Client: The target is the bacterial plasmid maintenance system killer protein: MIVSFNGKIVKDIWETNSSKSLPKELWIRSKALLTIMHSTSELNDLKIKGESPNIRLHKLKGDRKKYWSVTIKLPWAITFQFRNGEFSQVKIENYHRG

The starting nanobody, numbered sequentially, is: QVQLQESGGGLVQPGGSLRLSCAASGFSLSTYIMYWVRQAPEKGLEWVSVILPPVGSTYYADSVKGRFTVSRDNAKNTLYLQMNSLKPEDAAQYYCAKDDADDYDDDLDVRGQGTQVTVSS

In silico complex, binder last:
């Protein structure tokens, strides 16, 4: 379940299925990933097996070691914290050069 | 030669039902994230539903939740969208789409030509 968002891109996708800052071809996958996150309390539900693009659920390192990441399509990702079945500080961001 | 063919659209009354089909060739749909999306005149492409590999967990847009059901038949390599309690707002060109695992620099996921759903009152 998502309890908080961080930033305009993710809020726009969540609320309007669109974003001025995210390439159009990524809107559908972004919304789908967010919907999965909102509908689950298990982080393992983001470990999708199959031939689809690697979601690459992984924990971030360094200053962001409390955060996880799943890939929309490189260089775009969704980052978040996960605790007690809840996703917080959910953000869509470009990982290119941080 | 990945191909998707949507069918089953048509004219229906408000409150009626339709079942859309999406026949896949060139890949096994059971191993990919598969989507239903729709586009109405003067509107952008709207996400409708998703089904996940391999177990088949399903998720829906709020506008269709409780009325639409996505499913698949792996033996026929076919994706379905059961649409019940149709509203005028559901009128659109409906597409199925394959999530593209190996295409890291392309525009859109693979999709078919679509099938038209018209809800007349």
């Amino acid at each position: 379940m998502i309890v908080s968002f961080n930033g305009k891109i993710v809020k726009d996708i969540w609320e309007t299925n669109s974003s001025k800052s995210l390439p159009k071809e990524l809107w559908i996958r972004s919304k789908a990933l967010l919907t999965i996150m909102h509908s689950t309390s298990e982080l393992n539900d983001l470990k999708i097996k199959g031939e689809s693009p690697n979601i690459r659920l992984h924990k971030l390192k360094g200053d962001r070691k409390k955060y996880w990441s799943v890939t929309i399509k490189l260089p775009w990702a969704i980052t978040f914290q996960f605790r007690n079945g809840e996703f917080s500080q959910v953000k869509i961001e470009n990982y290119h050069r941080g | 030669q990945v191909q998707l063919q949507e069918s089953g659209g048509g004219l229906v009354q408000p409150g009626g039902s339709l079942r859309l089909s999406c026949a896949a060739s060139g890949f096994s749909l059971s191993t990919y994230i598969m989507y239903w999306v729709r586009q109405a005149p003067e509107k952008g492409l709207e996400w409708v539903s998703v089904i996940l590999p391999p177990v088949g967990s399903t998720y829906y847009a709020d506008s269709v939740k409780g009325r639409f059901t996505v499913s698949r038949d792996n033996a026929k390599n076919t994706l379905y969208l059961q649409m019940n309690s149709l509203k005028p707002e559901d009128a659109a060109q409906y597409y199925c789409a394959k999530d593209d695992a190996d295409d890291y620099d392309d525009d859109l996921d693979v999709r078919g030509q679509g099938t038209q759903v018209t809800v007349s009152s």

Consultant: All the structures and binding outcomes here are computed, and none is measured.

Client: What do P53G and A101Y do to the nanobody?

Consultant: They are predicted to impair binding, so the start remains the incumbent, the best design so far. Binder P53 in CDR2 rests against target I48, while A101 in CDR3 grazes the target's own P53. The variant has no reliable pose, leaving its new contacts unknown.

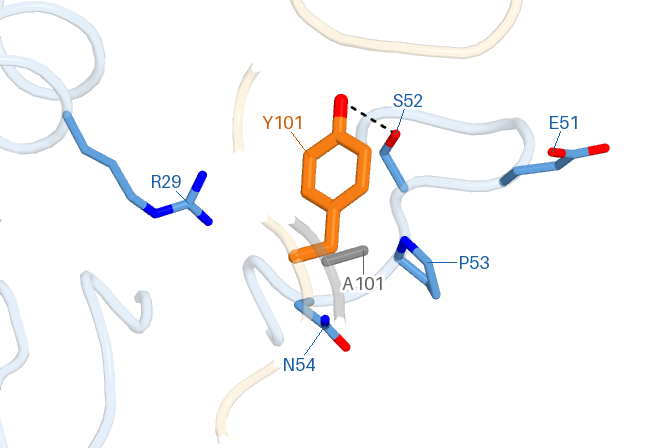
A101Y near target R29 and P53, with the old side chain gray, the new one orange and target residues blue. Here and below, any dashes link polar atoms that lie close in one sampled model; some don't hold up in repeat predictions, and the text doesn't count them.

Client: What about Y32Q, I33N and D99Q?

Consultant: A predicted loss. Binder Y32 lies against target E51 and S52, I33 meets target I48 and S52, and D99 forms a salt bridge with target R29. The variant cannot be placed confidently, but neutral amides plausibly sacrifice both nonpolar packing and charge pairing.

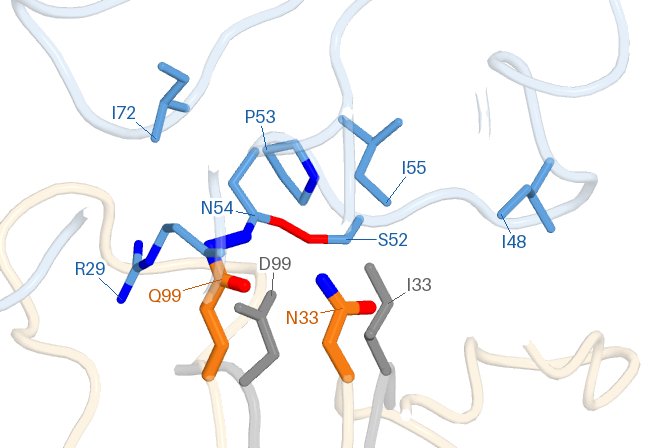
D99Q and I33N with target R29, I48 and S52.

Client: And Y32K with A101P?

Consultant: This pair is predicted to be deleterious. Lysine removes the ring beside target E51 and S52, and proline constrains the CDR3 backbone near target P53. With no dependable pose, neither edit can be singled out.

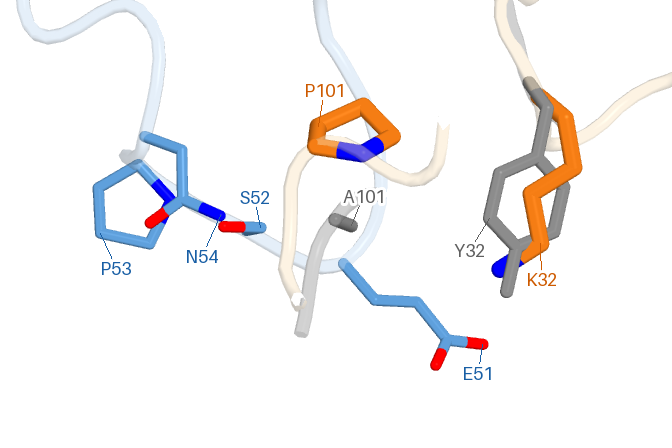
A101P and Y32K with target E51, S52 and P53.

Client: How do T31K and A101V fare?

Consultant: They are predicted to improve binding, and both enter the incumbent. Binder K31 keeps threonine's packing and backbone hydrogen bond with target E51. Where alanine only brushes target P53, valine packs against target R29, P53 and K73, with a backbone hydrogen bond to the last. A small branched side chain seems to fill spare room, although the lysine may contribute too.

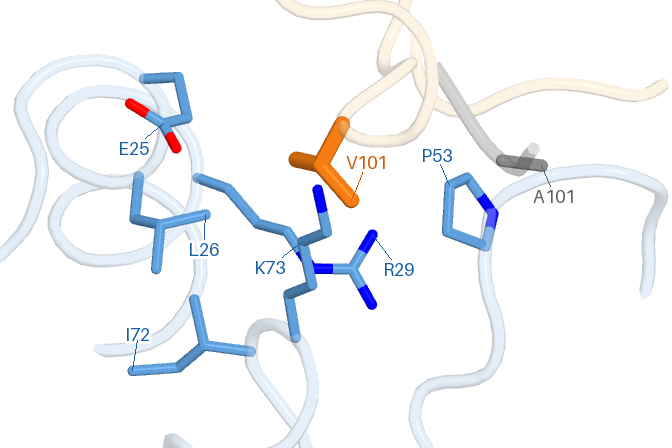
A101V near target R29, P53 and K73, with the old binder laid onto the new pose.

Client: What happens with Y32H, I33L and D99E?

Consultant: Predicted binding falls, conservative as these edits look. The binder's original residues engage target E51, S52, I48 and R29, and no trustworthy pose shows what replaces those contacts. Shape and reach may matter: leucine branches differently from isoleucine, and glutamate carries its charge farther out than aspartate.

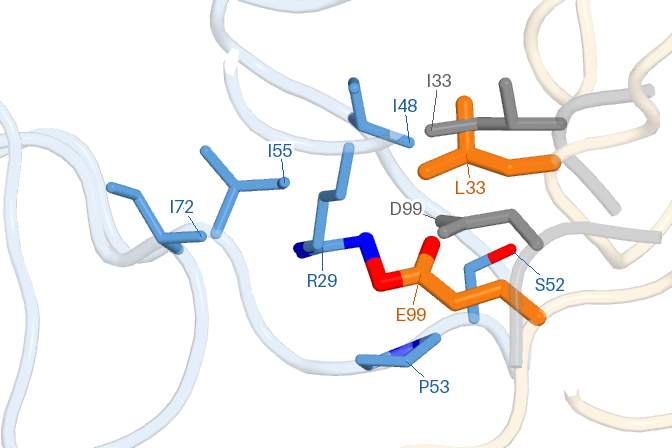
I33L and D99E with target R29, I48 and S52.

Client: And I33M, D106G and D107P?

Consultant: A predicted gain, and all three carry forward. Binder M33 retains packing with target I48 and the backbone hydrogen bond to target S52, though it stops packing against that serine. G106 removes a negative charge close to target E25, and P107 touches that glutamate where D107 has no lasting contact. Binder K31 also gains a backbone hydrogen bond with target S52. Less repulsion and added packing are plausible reasons.

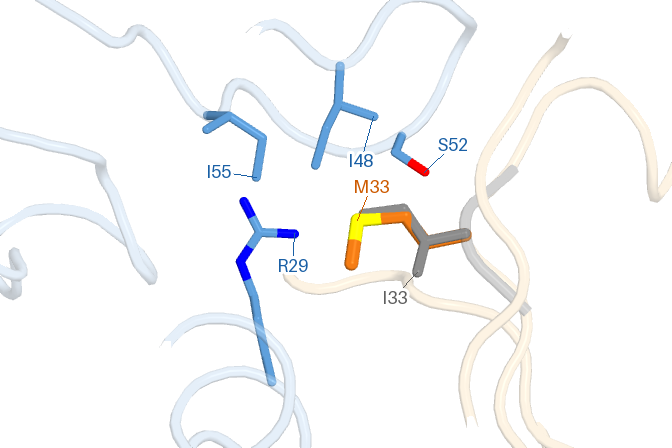
I33M with target I48, S52 and I55.

Client: What do M33I, V101A and P107G give?

Consultant: They are predicted to impair binding. Isoleucine regains packing with target S52, and binder L45 meets target I28. However, alanine gives up valine's packing with target R29, P53 and K73, and glycine loses target E25. The CDR3 losses probably outweigh what is recovered.

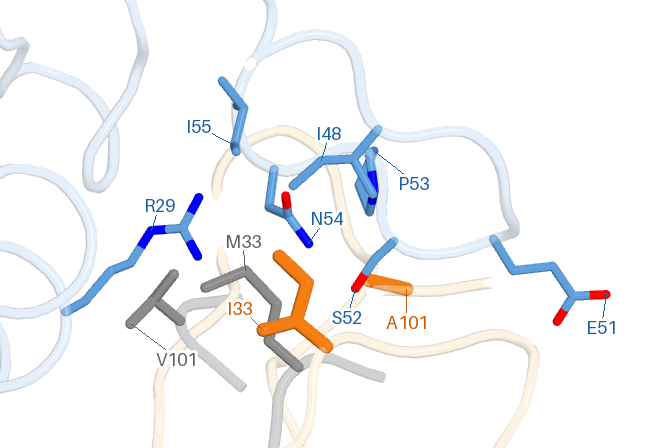
M33I and V101A with target R29, I48, S52 and P53.

Client: How about Y35M, P53S and D102E?

Consultant: The combination is predicted to be deleterious. Binder position 35 keeps target I28 but loses target A32, serine only skims target I48 where proline packs, and position 102 loses its faint touch on target P53. Binder Y104 gains packing with target K73, but M33 loses its contacts and binder K31 its hydrogen bond to target E51, suggesting that CDR1 and CDR2 loosen together.

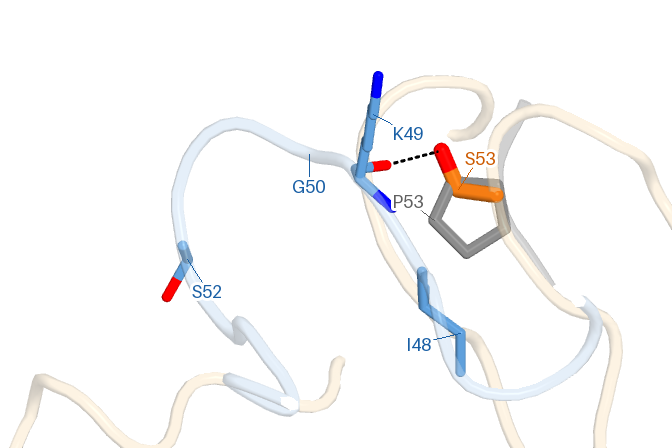
Binder P53S with target I48 and K49.

Client: What does D103S do alone?

Consultant: It is predicted to be beneficial and joins the incumbent. Both residues make a backbone hydrogen bond to target K73, so the contacts do not explain the gain. That bond evidently needs no acidic side chain.

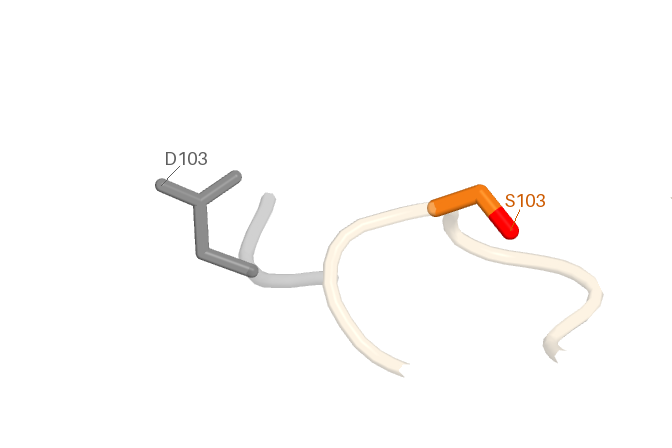
D103S with the old binder laid onto the new pose and no target residue close enough to draw.

Client: And L29F, Y104K and D105G?

Consultant: Predicted binding improves, making this variant the incumbent. Binder position 29 has no steady contact either way, and 104 and 105 stay marginal. Elsewhere, M33 gains target I55, V101 gains target N54 and P107 gains target L26, while CDR1 loses backbone hydrogen bonds to target E51 and S52, along with Y32's packing against that glutamate. The benefit may come indirectly, from the loops settling differently.

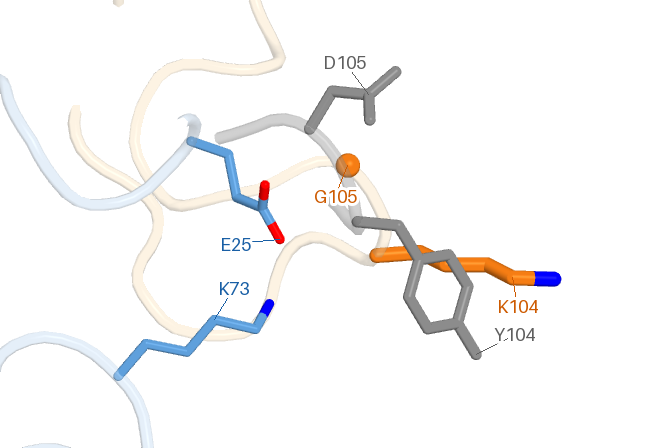
Y104K and D105G with target E25 and K73.

Client: What about S103R with L108F?

Consultant: A large predicted loss. Arginine preserves the backbone hydrogen bond to target K73, but phenylalanine meets only target I28, whereas leucine also reaches target R29. Binder L52 picks up target I48, yet the recently gained contacts with target I55, N54 and L26 disappear. Either bulkier residue might displace CDR3.

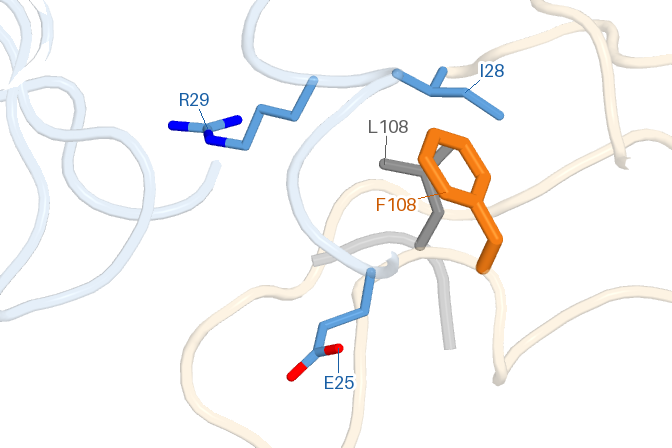
L108F with target E25, I28 and R29.

Client: How do Y35E and S103F compare with the incumbent?

Consultant: They are predicted to impair binding severely. In the incumbent, Y35 covers target I28 and S103 bonds through its backbone to target K73; the variant has no credible pose. Placing a carboxylate against isoleucine could be costly, though the phenylalanine may share the blame.

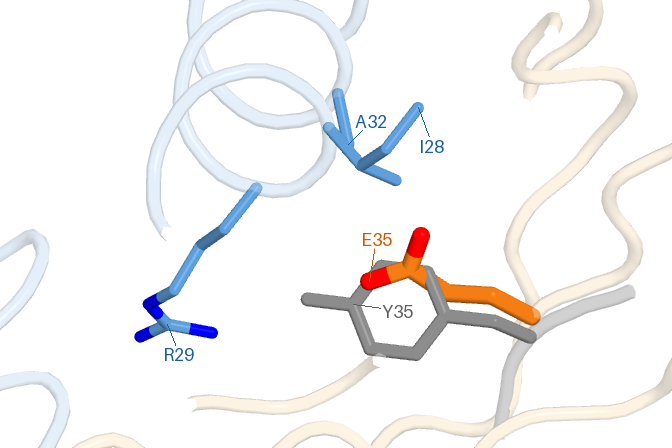
Y35E with target I28, R29 and A32.

Client: And Y32G, K104Y and G105K?

Consultant: These are predicted to be strongly deleterious. Binder position 32 loses only a glancing contact with target N54, and 105 trades a light touch on target E25 for one on target K73. Y104 adds packing and a backbone hydrogen bond with that lysine, and binder L52 and D99 gain packing too. The contacts do not account for the outcome; perhaps glycine leaves CDR1 too flexible.

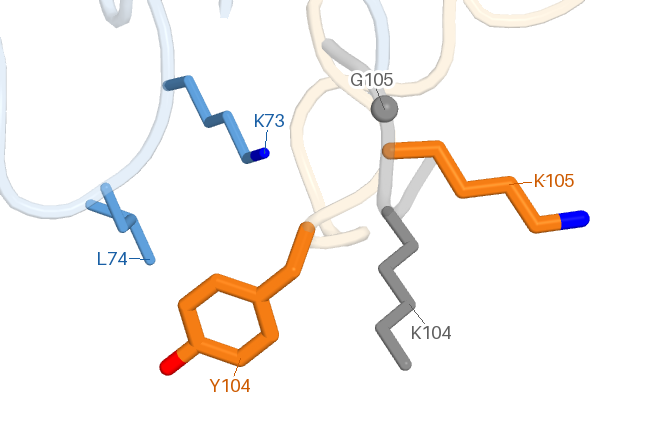
K104Y and G105K with target K73 and L74.

Client: What comes of V101T and P107G?

Consultant: Binding is predicted to weaken. Threonine resembles valine in shape but is more polar, and it keeps target N54 while losing target R29. Proline's packing against target L26, R29 and K73 gives way to faint contacts from glycine. Although binder L52 gains target I48, the result suggests that the arginine's hydrocarbon stem favors nonpolar neighbors.

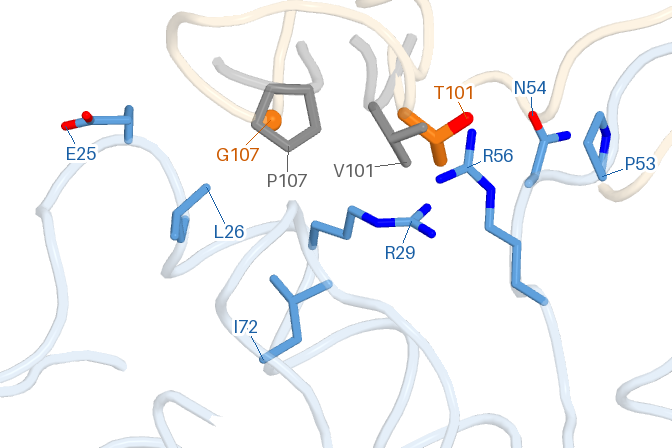
V101T and P107G with target L26, R29 and N54.

Client: What about M33E, Y35M and V101D?

Consultant: The predicted loss is large. Binder M33 sits against target I48 and I55, Y35 against target I28, and V101 against target R29 and N54. No reliable pose emerges, but two acids replace nonpolar packing residues, and stripping water from them may cost more than the nearby arginine can repay.

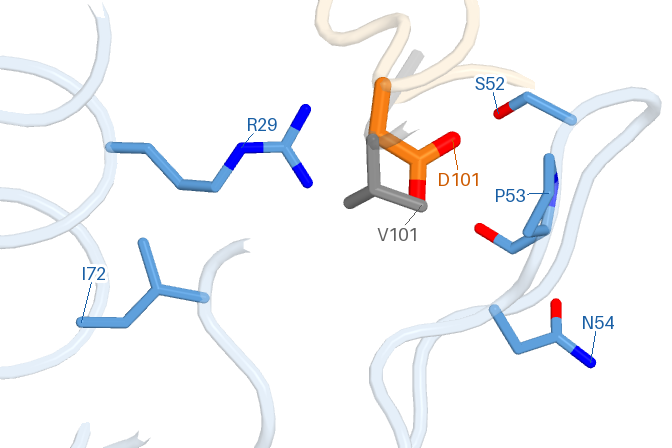
V101D with target R29 and N54.

Client: And P53D, Y59F and D99Y?

Consultant: Modelled binding drops sharply. Binder P53 beside target I48 becomes charged, Y59 against target I36 and S39 loses its hydroxyl, and position 99 can no longer form a salt bridge with target R29. Any of these could matter, and the variant's placement is too uncertain to show new contacts.

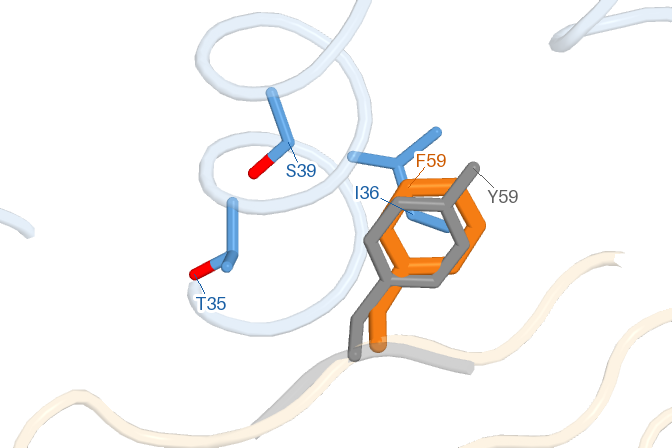
Y59F with target T35, I36 and S39.

Client: How do S28Q, D99L and P107L fare?

Consultant: They are predicted to impair binding greatly. Binder S28 has no stable contact, but D99 pairs with target R29, and P107 nestles against target L26, R29 and K73. Without a dependable pose, the lost charge and lost proline rigidity are only likely explanations.

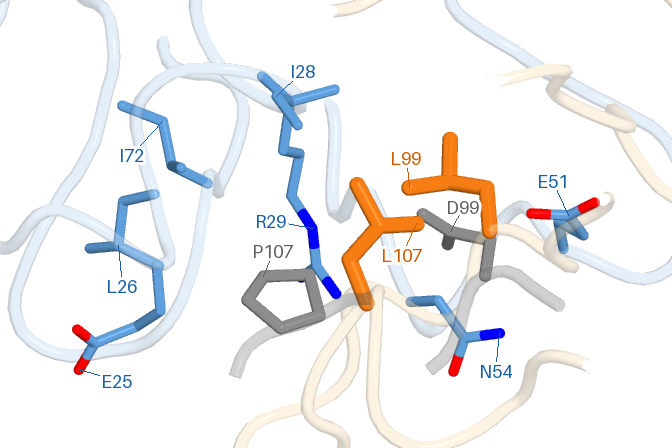
P107L and D99L with target L26, R29 and N54.

Client: Which design is best overall?

Consultant: The incumbent carrying L29F, T31K, I33M, A101V, D103S, Y104K, D105G, D106G and D107P. It has a confidently modelled interface and is predicted to bind far better than the start: QVQLQESGGGLVQPGGSLRLSCAASGFSFSKYMMYWVRQAPEKGLEWVSVILPPVGSTYYADSVKGRFTVSRDNAKNTLYLQMNSLKPEDAAQYYCAKDDVDSKGGPLDVRGQGTQVTVSS

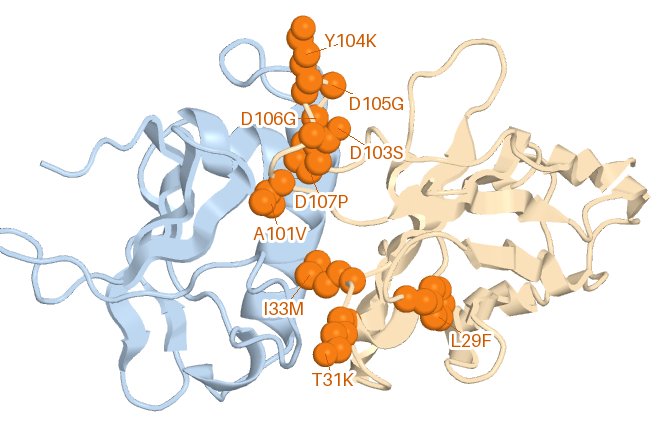
The whole final complex, with the target pale blue, the binder pale orange and side chains that differ from the start as orange spheres.

Client: What does this target want from a binder?

Consultant: The predictions favor nonpolar and aromatic cover for its helical face. Binder Y35, V37, L45, W47 and L108 gather around target I28, with W47 extending to target K31, A32 and T35, and Y59 meeting target I36 and S39. Binder M33 and P53 supply nonpolar contact with target loop residue I48, while binder K31 forms a salt bridge with target E51.

Around target R29, they favor binder D99 for charge pairing and compact nonpolar V101, P107 and L108 for packing. Serine is preferred to aspartate at binder 103, whose backbone bonds to target K73. That is the only edit tested alone, so the other preferences are inferences.

The predictions argue against acids at the binder's nonpolar contacts or beside target E25, against replacing D99, and against extra bulk at binder 103 and 108. They also disfavor variants with glycine at binder 32, 53 or 107.